# Mutating a minibinder against a Paenibacillus thioredoxin family protein

The surface covered by this binder, on a thioredoxin family protein from Paenibacillus, was a mostly helical patch of nonpolar side chains bordered by charged ones.

Target sequence: MLTIRELDEQELLQKLENPGTPLAILAVSPFCGTCQVALRMLDIAGHLLPEEVELIRADVNRMPAFVQSLRISSVPALLAVRQDRSVAEPVLYAVQSVEHILDYIRRGTAT

Starting binder, 76 residues: SEIERVLDEFVSEENREHREEIRQILEELVHLYRALPEVTEEQVFRIFLKELEGLGVEVDPERLREAIRRVLRAGN

The predicted pose of the binder on its target:
Amino acid sequence: MLTIRELDEQELLQKLENPGTPLAILAVSPFCGTCQVALRMLDIAGHLLPEEVELIRADVNRMPAFVQSLRISSVPALLAVRQDRSVAEPVLYAVQSVEHILDYIRRGTAT
Amino acid sequence: SEIERVLDEFVSEENREHREEIRQILEELVHLYRALPEVTEEQVFRIFLKELEGLGVEVDPERLREAIRRVLRAGN
Repeated sequence: MLTIRELDEQELLQKLENPGTPLAILAVSPFCGTCQVALRMLDIAGHLLPEEVELIRADVNRMPAFVQSLRISSVPALLAVRQDRSVAEPVLYAVQSVEHILDYIRRGTAT
Repeated sequence: SEIERVLDEFVSEENREHREEIRQILEELVHLYRALPEVTEEQVFRIFLKELEGLGVEVDPERLREAIRRVLRAGN
């Protein structure tokens, strides 16, 4: 069962404008081979994260405002967002292991 | 290798299209088990079972649990 939700830009911006559950957002492109590996690793990491952390995949080709505001320069790119929508950690581009993803999300979503 | 034996046992011809993906999942779970002290045999088993179910691969949970135990205890 997939735990990662796919959102479009308006849905994502709406979530980011309002406090809520902590978020882990993986920015991807459908033409990106390494993005599929990152999605698999995020899915595995999701089994080891607190259940309240919401996992999101976001297609950067459809998200110019999101990409510009966060200065996303490549995919895959992982962002952690806290309940109050503050962002304490820089965007993670080295999405290469589940341990690194877990550490990043845990630090980035802690309150 | 023990990982290849699990794939041979649980990935039928009907599911051969998933074999490489299942291998990658199992390899990552074994790595996590060895790298992170908080990851348990039971978690590895339950995560792997859920991943197989998500791919539409049906397995006997008792047989899978024993196979996972063998993989994790063999060191390979």

Target residues I44, L48 and V98 offered nonpolar surface, with R40, D43, H47 and E99 as polar partners. The binder's second helix ran from target R40 to E99, while its third lay against target H47 and L48. All structures and binding outcomes described here were computed, not measured. Each variant was compared with its parent, the best design up to that point.

## E21L/K50R

Were the binder to take on E21L/K50R, the predicted result would be little change in binding. Binder L21 replaced a salt bridge to target R40 with packing, and binder R50 reached target M1 as well as H47. Gains and losses may have cancelled, and the parent stayed.

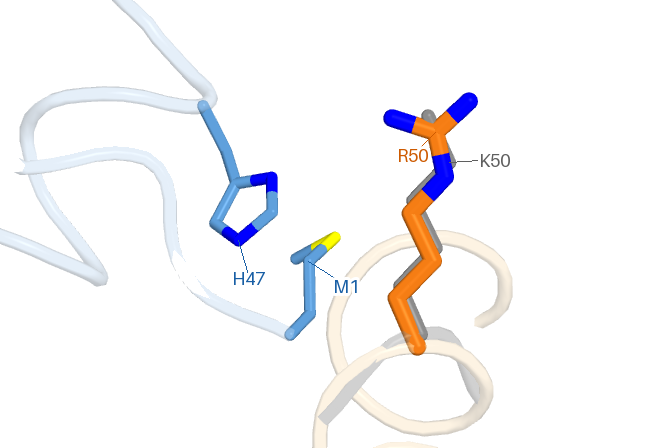
K50R beside target M1 and H47, with the old side chain gray, the new one orange and target residues blue. These views use one predicted model apiece and draw its polar contacts as dashes; a bond that most other predictions lack is treated as absent in the text.

## E28F/I47V/E51I

Modelled binding strength for E28F/I47V/E51I seemed far lower than for the parent. The original residues had met target I44, H47, L48 and V98, but the variant could not be placed reliably, leaving no new contacts to explain the loss.

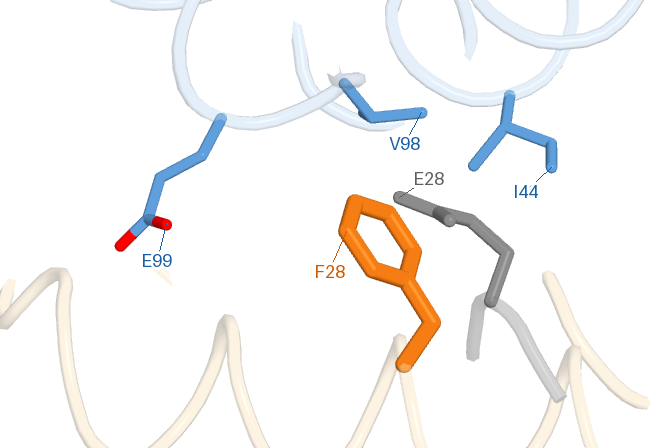
E28F with target I44, V98 and E99.

## E21Q/L36I/E51D

Predicted affinity for E21Q/L36I/E51D went down. Binder Q21 lost the salt bridge to target R40. Binder D51 formed one instead, but gave up the hydrogen bond to target H47 and remained near the like-charged D43. The binder also shifted, separating its E28 from target V98, which may have added to the cost.

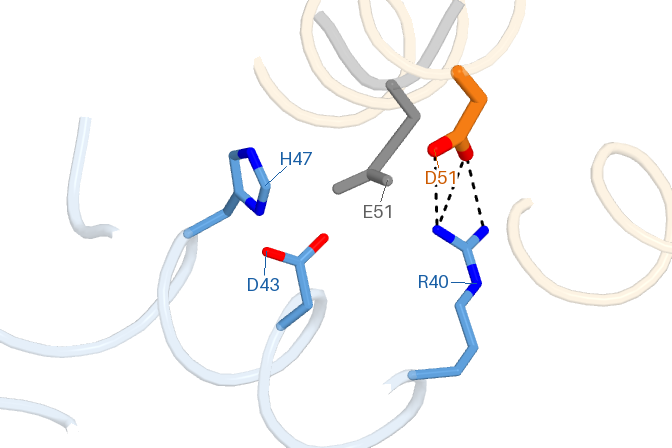
E51D with target R40, D43 and H47.

## E28A/L36M

With E28A/L36M, the binder would be expected to bind better. Binder A28 gave up a hydrogen bond to the backbone of target V98, but removed a negative charge near target E99. In the binder's loop, M36 kept contact with target E99 and added L102. Either reduced repulsion or the added packing could explain the gain. This variant became the parent.

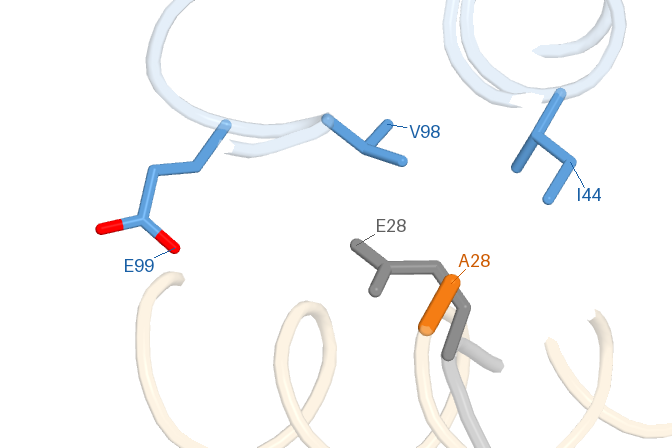
E28A with target I44, V98 and E99.

## Q24D/A35Y/E51L

Computed binding for Q24D/A35Y/E51L seemed weaker than the parent's. Binder D24 gained a salt bridge to target R40, but binder Y35 only grazed target E99, and binder L51 could not hydrogen-bond to target H47. The new charge pair apparently did not cover these losses.

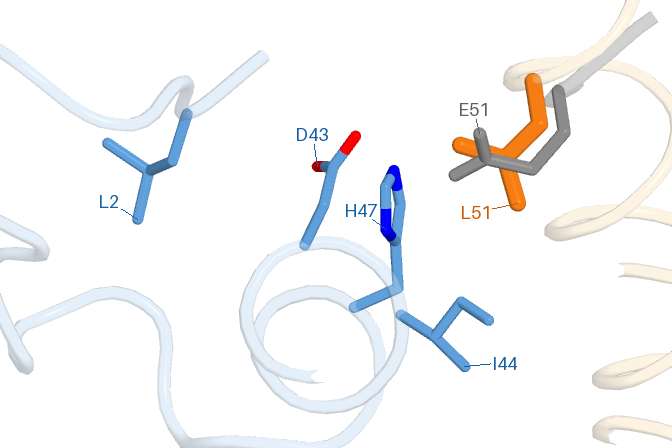
E51L with target D43, I44 and H47.

## L32F/E51Y

Predicted affinity for L32F/E51Y fell steeply. Binder L32 had rested against target V98 and E99, and binder E51 had hydrogen-bonded to target H47. The added bulk may have fitted poorly, but without a dependable model of the complex, neither mutation could be blamed.

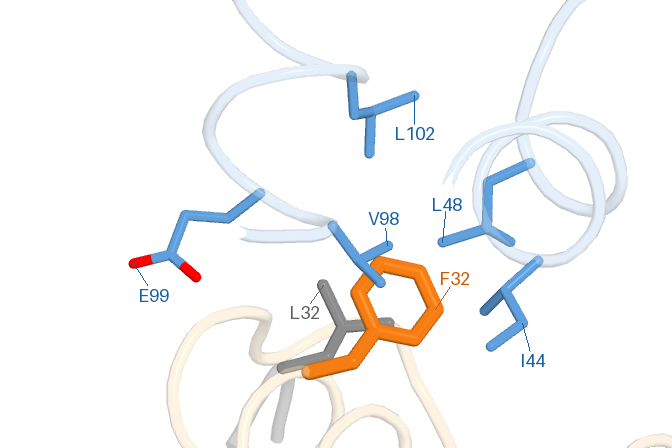
L32F with target I44, L48, V98, E99 and L102.

## M36F/I47V/E51T

Were the binder to adopt M36F/I47V/E51T, a large loss of binding would be expected. The mutations altered the loop residue facing target E99 and L102 along with helix residues facing target H47 and L48. No convincing bound arrangement emerged, so the cause remained open.

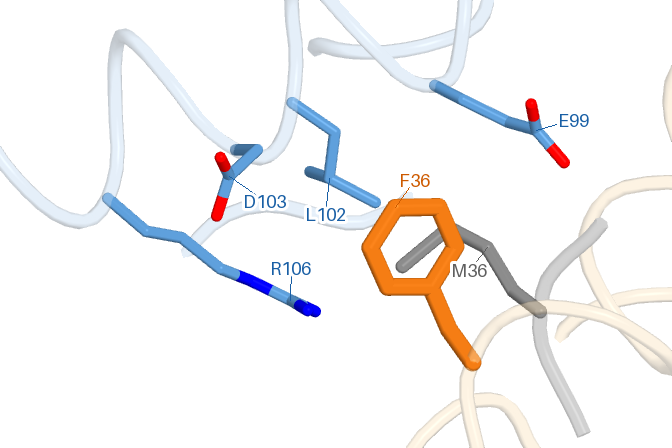
M36F with target E99, L102, D103 and R106.

## L32T/M36L

Modelled binding strength for L32T/M36L seemed about level with the parent, which was retained. Binder T32 kept target V98 but lost E99, while binder L36 kept target E99 but lost L102. Neither lost contact appeared essential in this background.

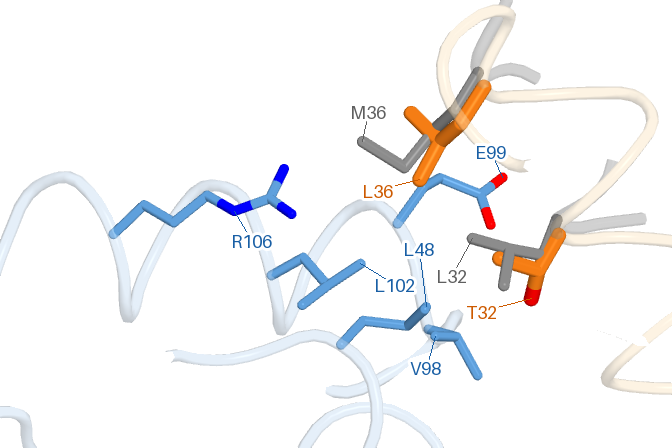
L32T/M36L with target V98, E99 and L102.

## L32M/K50Q/E51W

Predicted affinity for L32M/K50Q/E51W dropped. Binder M32 reached target I44 and L48 but left E99. Binder W51 lay against target M1, R40 and D43, and binder Q50 took over hydrogen bonding to target H47. Binder I47, however, lost target L48. With so much rearranged, the contacts gave no clear explanation.

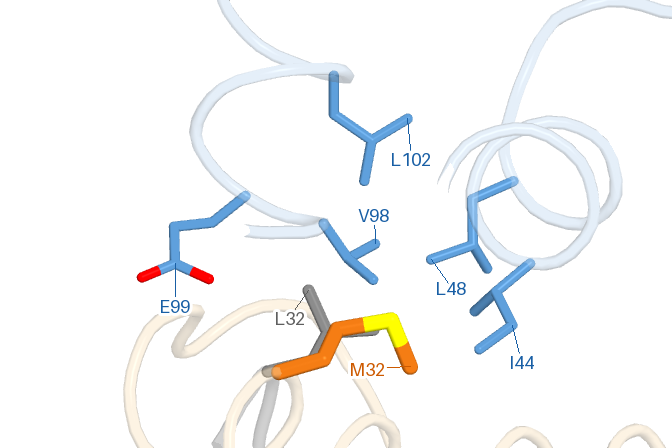
L32M with target I44, L48, V98 and E99.

## I25K/L32P/I47R

Taking on I25K/L32P/I47R would be expected to weaken binding greatly. The variant had no trustworthy placement, but chemistry suggested reasons. Proline disrupts helices, lysine put a positive charge where the binder had touched target R40, and arginine replaced a nonpolar partner of target H47 and L48.

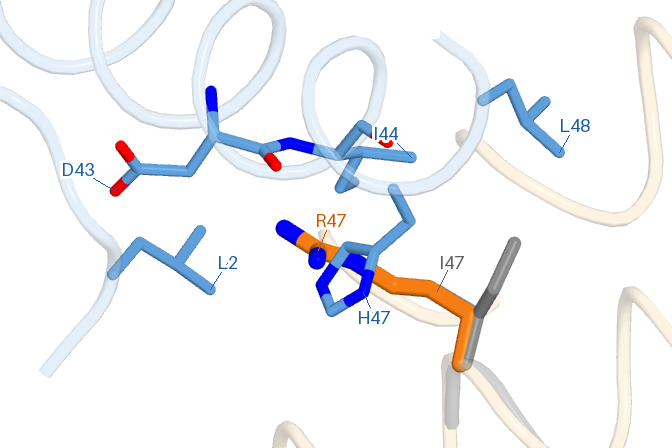
I47R, laid onto the parent's pose, with target I44, H47 and L48.

## N15H/A28L/E51Y

Computed binding for N15H/A28L/E51Y seemed stronger than the parent's. Where alanine had hardly reached the target, binder L28 nestled against target R40, M41 and I44. Binder Y51 traded the hydrogen bond to target H47 for one to D43 and also met I44. Binder position 15 made no stable contact before or after.

Leucine plausibly filled a gap, while tyrosine offered a hydroxyl to an acidic partner. E51Y had also appeared in a much poorer variant with L32F, a reminder that grouped mutations cannot be judged singly. All three mutations were carried forward.

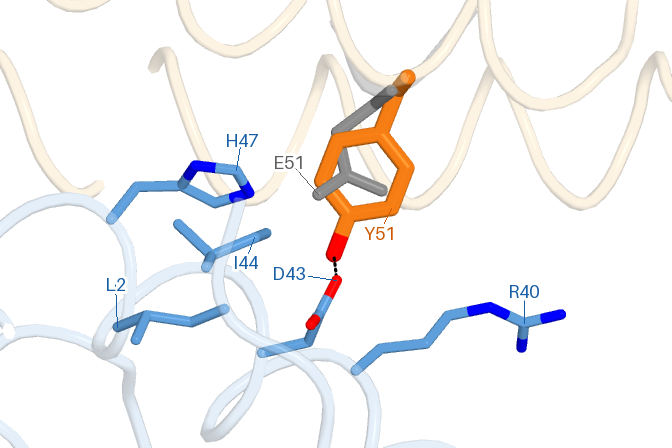
E51Y with target R40, D43, I44 and H47.

## L28A/M36S/K50R

Predicted affinity for L28A/M36S/K50R went down sharply. Binder A28 lost target R40 and M41 and only brushed I44. Binder S36 lost target L102, and binder R50 made only glancing contacts. Shrinking two nonpolar side chains together probably removed too much packing.

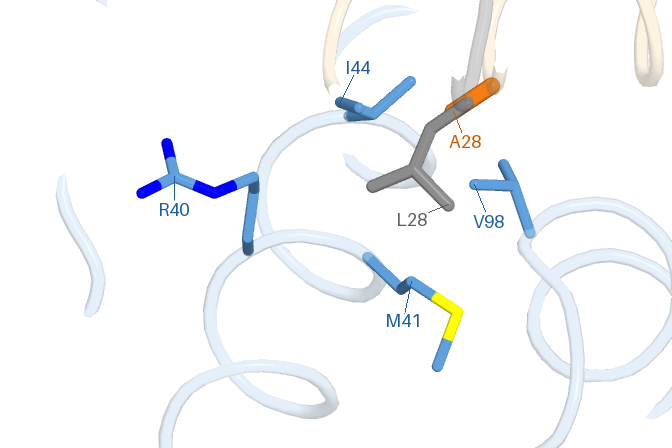
L28A with target R40, M41, I44 and V98.

## L29A

Were the binder to carry L29A alone, the predicted result would be a large loss of binding. Both leucine and alanine merely skimmed target I44, yet binder E21 and Q24 lost their contacts with target R40, and binder I47 moved from target L48 to I44. Binder L29 may therefore have braced the helices, holding other side chains in place.

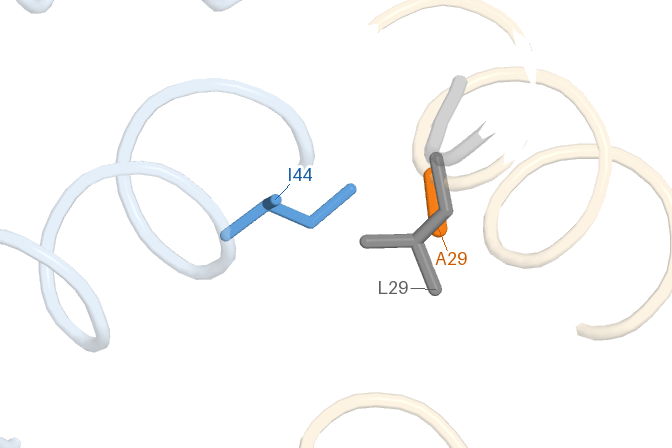
L29A with target I44.

## I25Y

Modelled binding strength for I25Y seemed higher than for the parent. Binder Y25 preserved the contact with target R40, extended to I44 and hydrogen-bonded to D43. Nearby, binder Q24 met target V37 and binder L29 closed on target I44. Tyrosine likely suited this spot because its ring covered nonpolar surface while its hydroxyl reached the charged border. This variant became the parent.

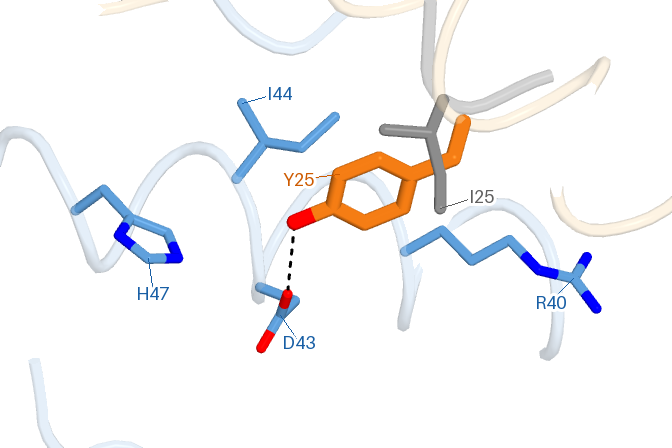
I25Y with target R40, D43, I44 and H47.

## L28F/K50R

Predicted affinity for L28F/K50R fell a long way. Binder F28 gained target V37 and V98 but left R40, and binder H31 lost its hydrogen bond to target E99. Binder R50 touched target H47 as lysine had. An oversized ring at position 28 was thus the likelier cause, though it was not tested alone.

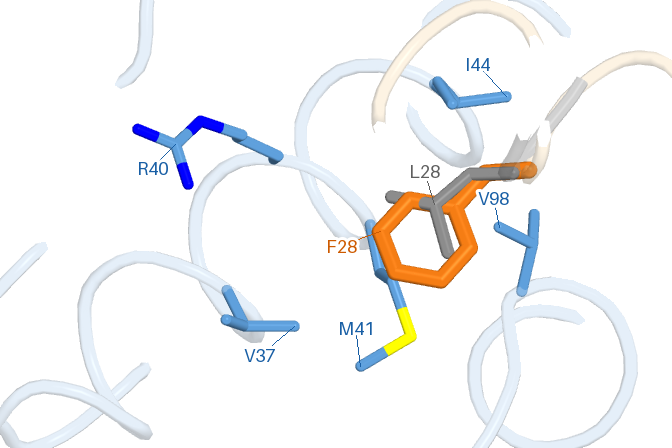
L28F with target V37, R40, M41, I44 and V98.

## Y25E/L32V

With Y25E/L32V, the expected result would be much weaker binding. Binder E25 formed a salt bridge with target R40, but set a negative charge beside target D43, formerly a hydrogen-bond partner. Binder V32 kept target V98 but lost E99. Repulsion and thinner packing may both have contributed.

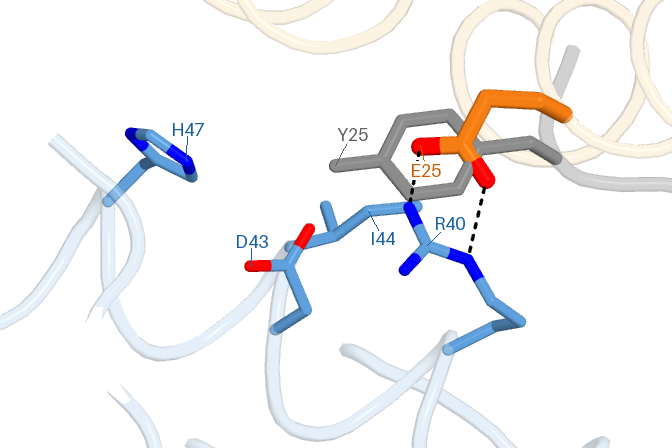
Y25E with target R40, D43, I44 and H47.

## The final design: N15H/I25Y/E28L/L36M/E51Y

The best design was the I25Y variant, with its inherited mutations, and its predicted binding was far better than the starting binder's.

Final sequence: SEIERVLDEFVSEEHREHREEIRQYLELLVHLYRAMPEVTEEQVFRIFLKYLEGLGVEVDPERLREAIRRVLRAGN

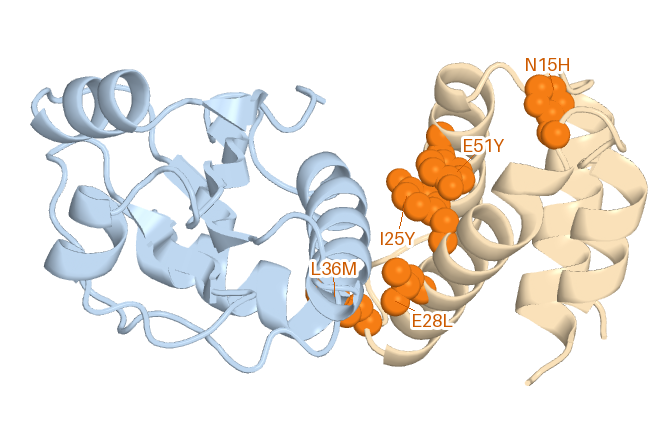
The final complex, with the target pale blue, the binder pale orange and side chains that differ from the start as orange spheres.

## What this target wants from a binder

The confidently modelled final interface rested mainly on the binder's second helix. The predictions favored tyrosine at binder position 25, spanning target R40, D43 and I44, and leucine at binder position 29, apparently as support. Single mutations backed both choices.

Grouped mutations pointed to leucine at binder position 28, against target R40, M41 and I44. Binder H31, L32, A35 and M36 covered the region around target E99, and binder I47 and K50 met target H47. Binder Y51 arrived with a predicted gain, but was not among the final design's steady contacts.

The predictions disfavored trimming binder L29, along with variants that placed a charge at binder position 25, phenylalanine at 28, phenylalanine or proline at 32, or valine or arginine at 47. New salt bridges to target R40 never accompanied a gain. Well-fitted nonpolar packing, with an uncharged hydrogen-bond donor facing target D43, fared better.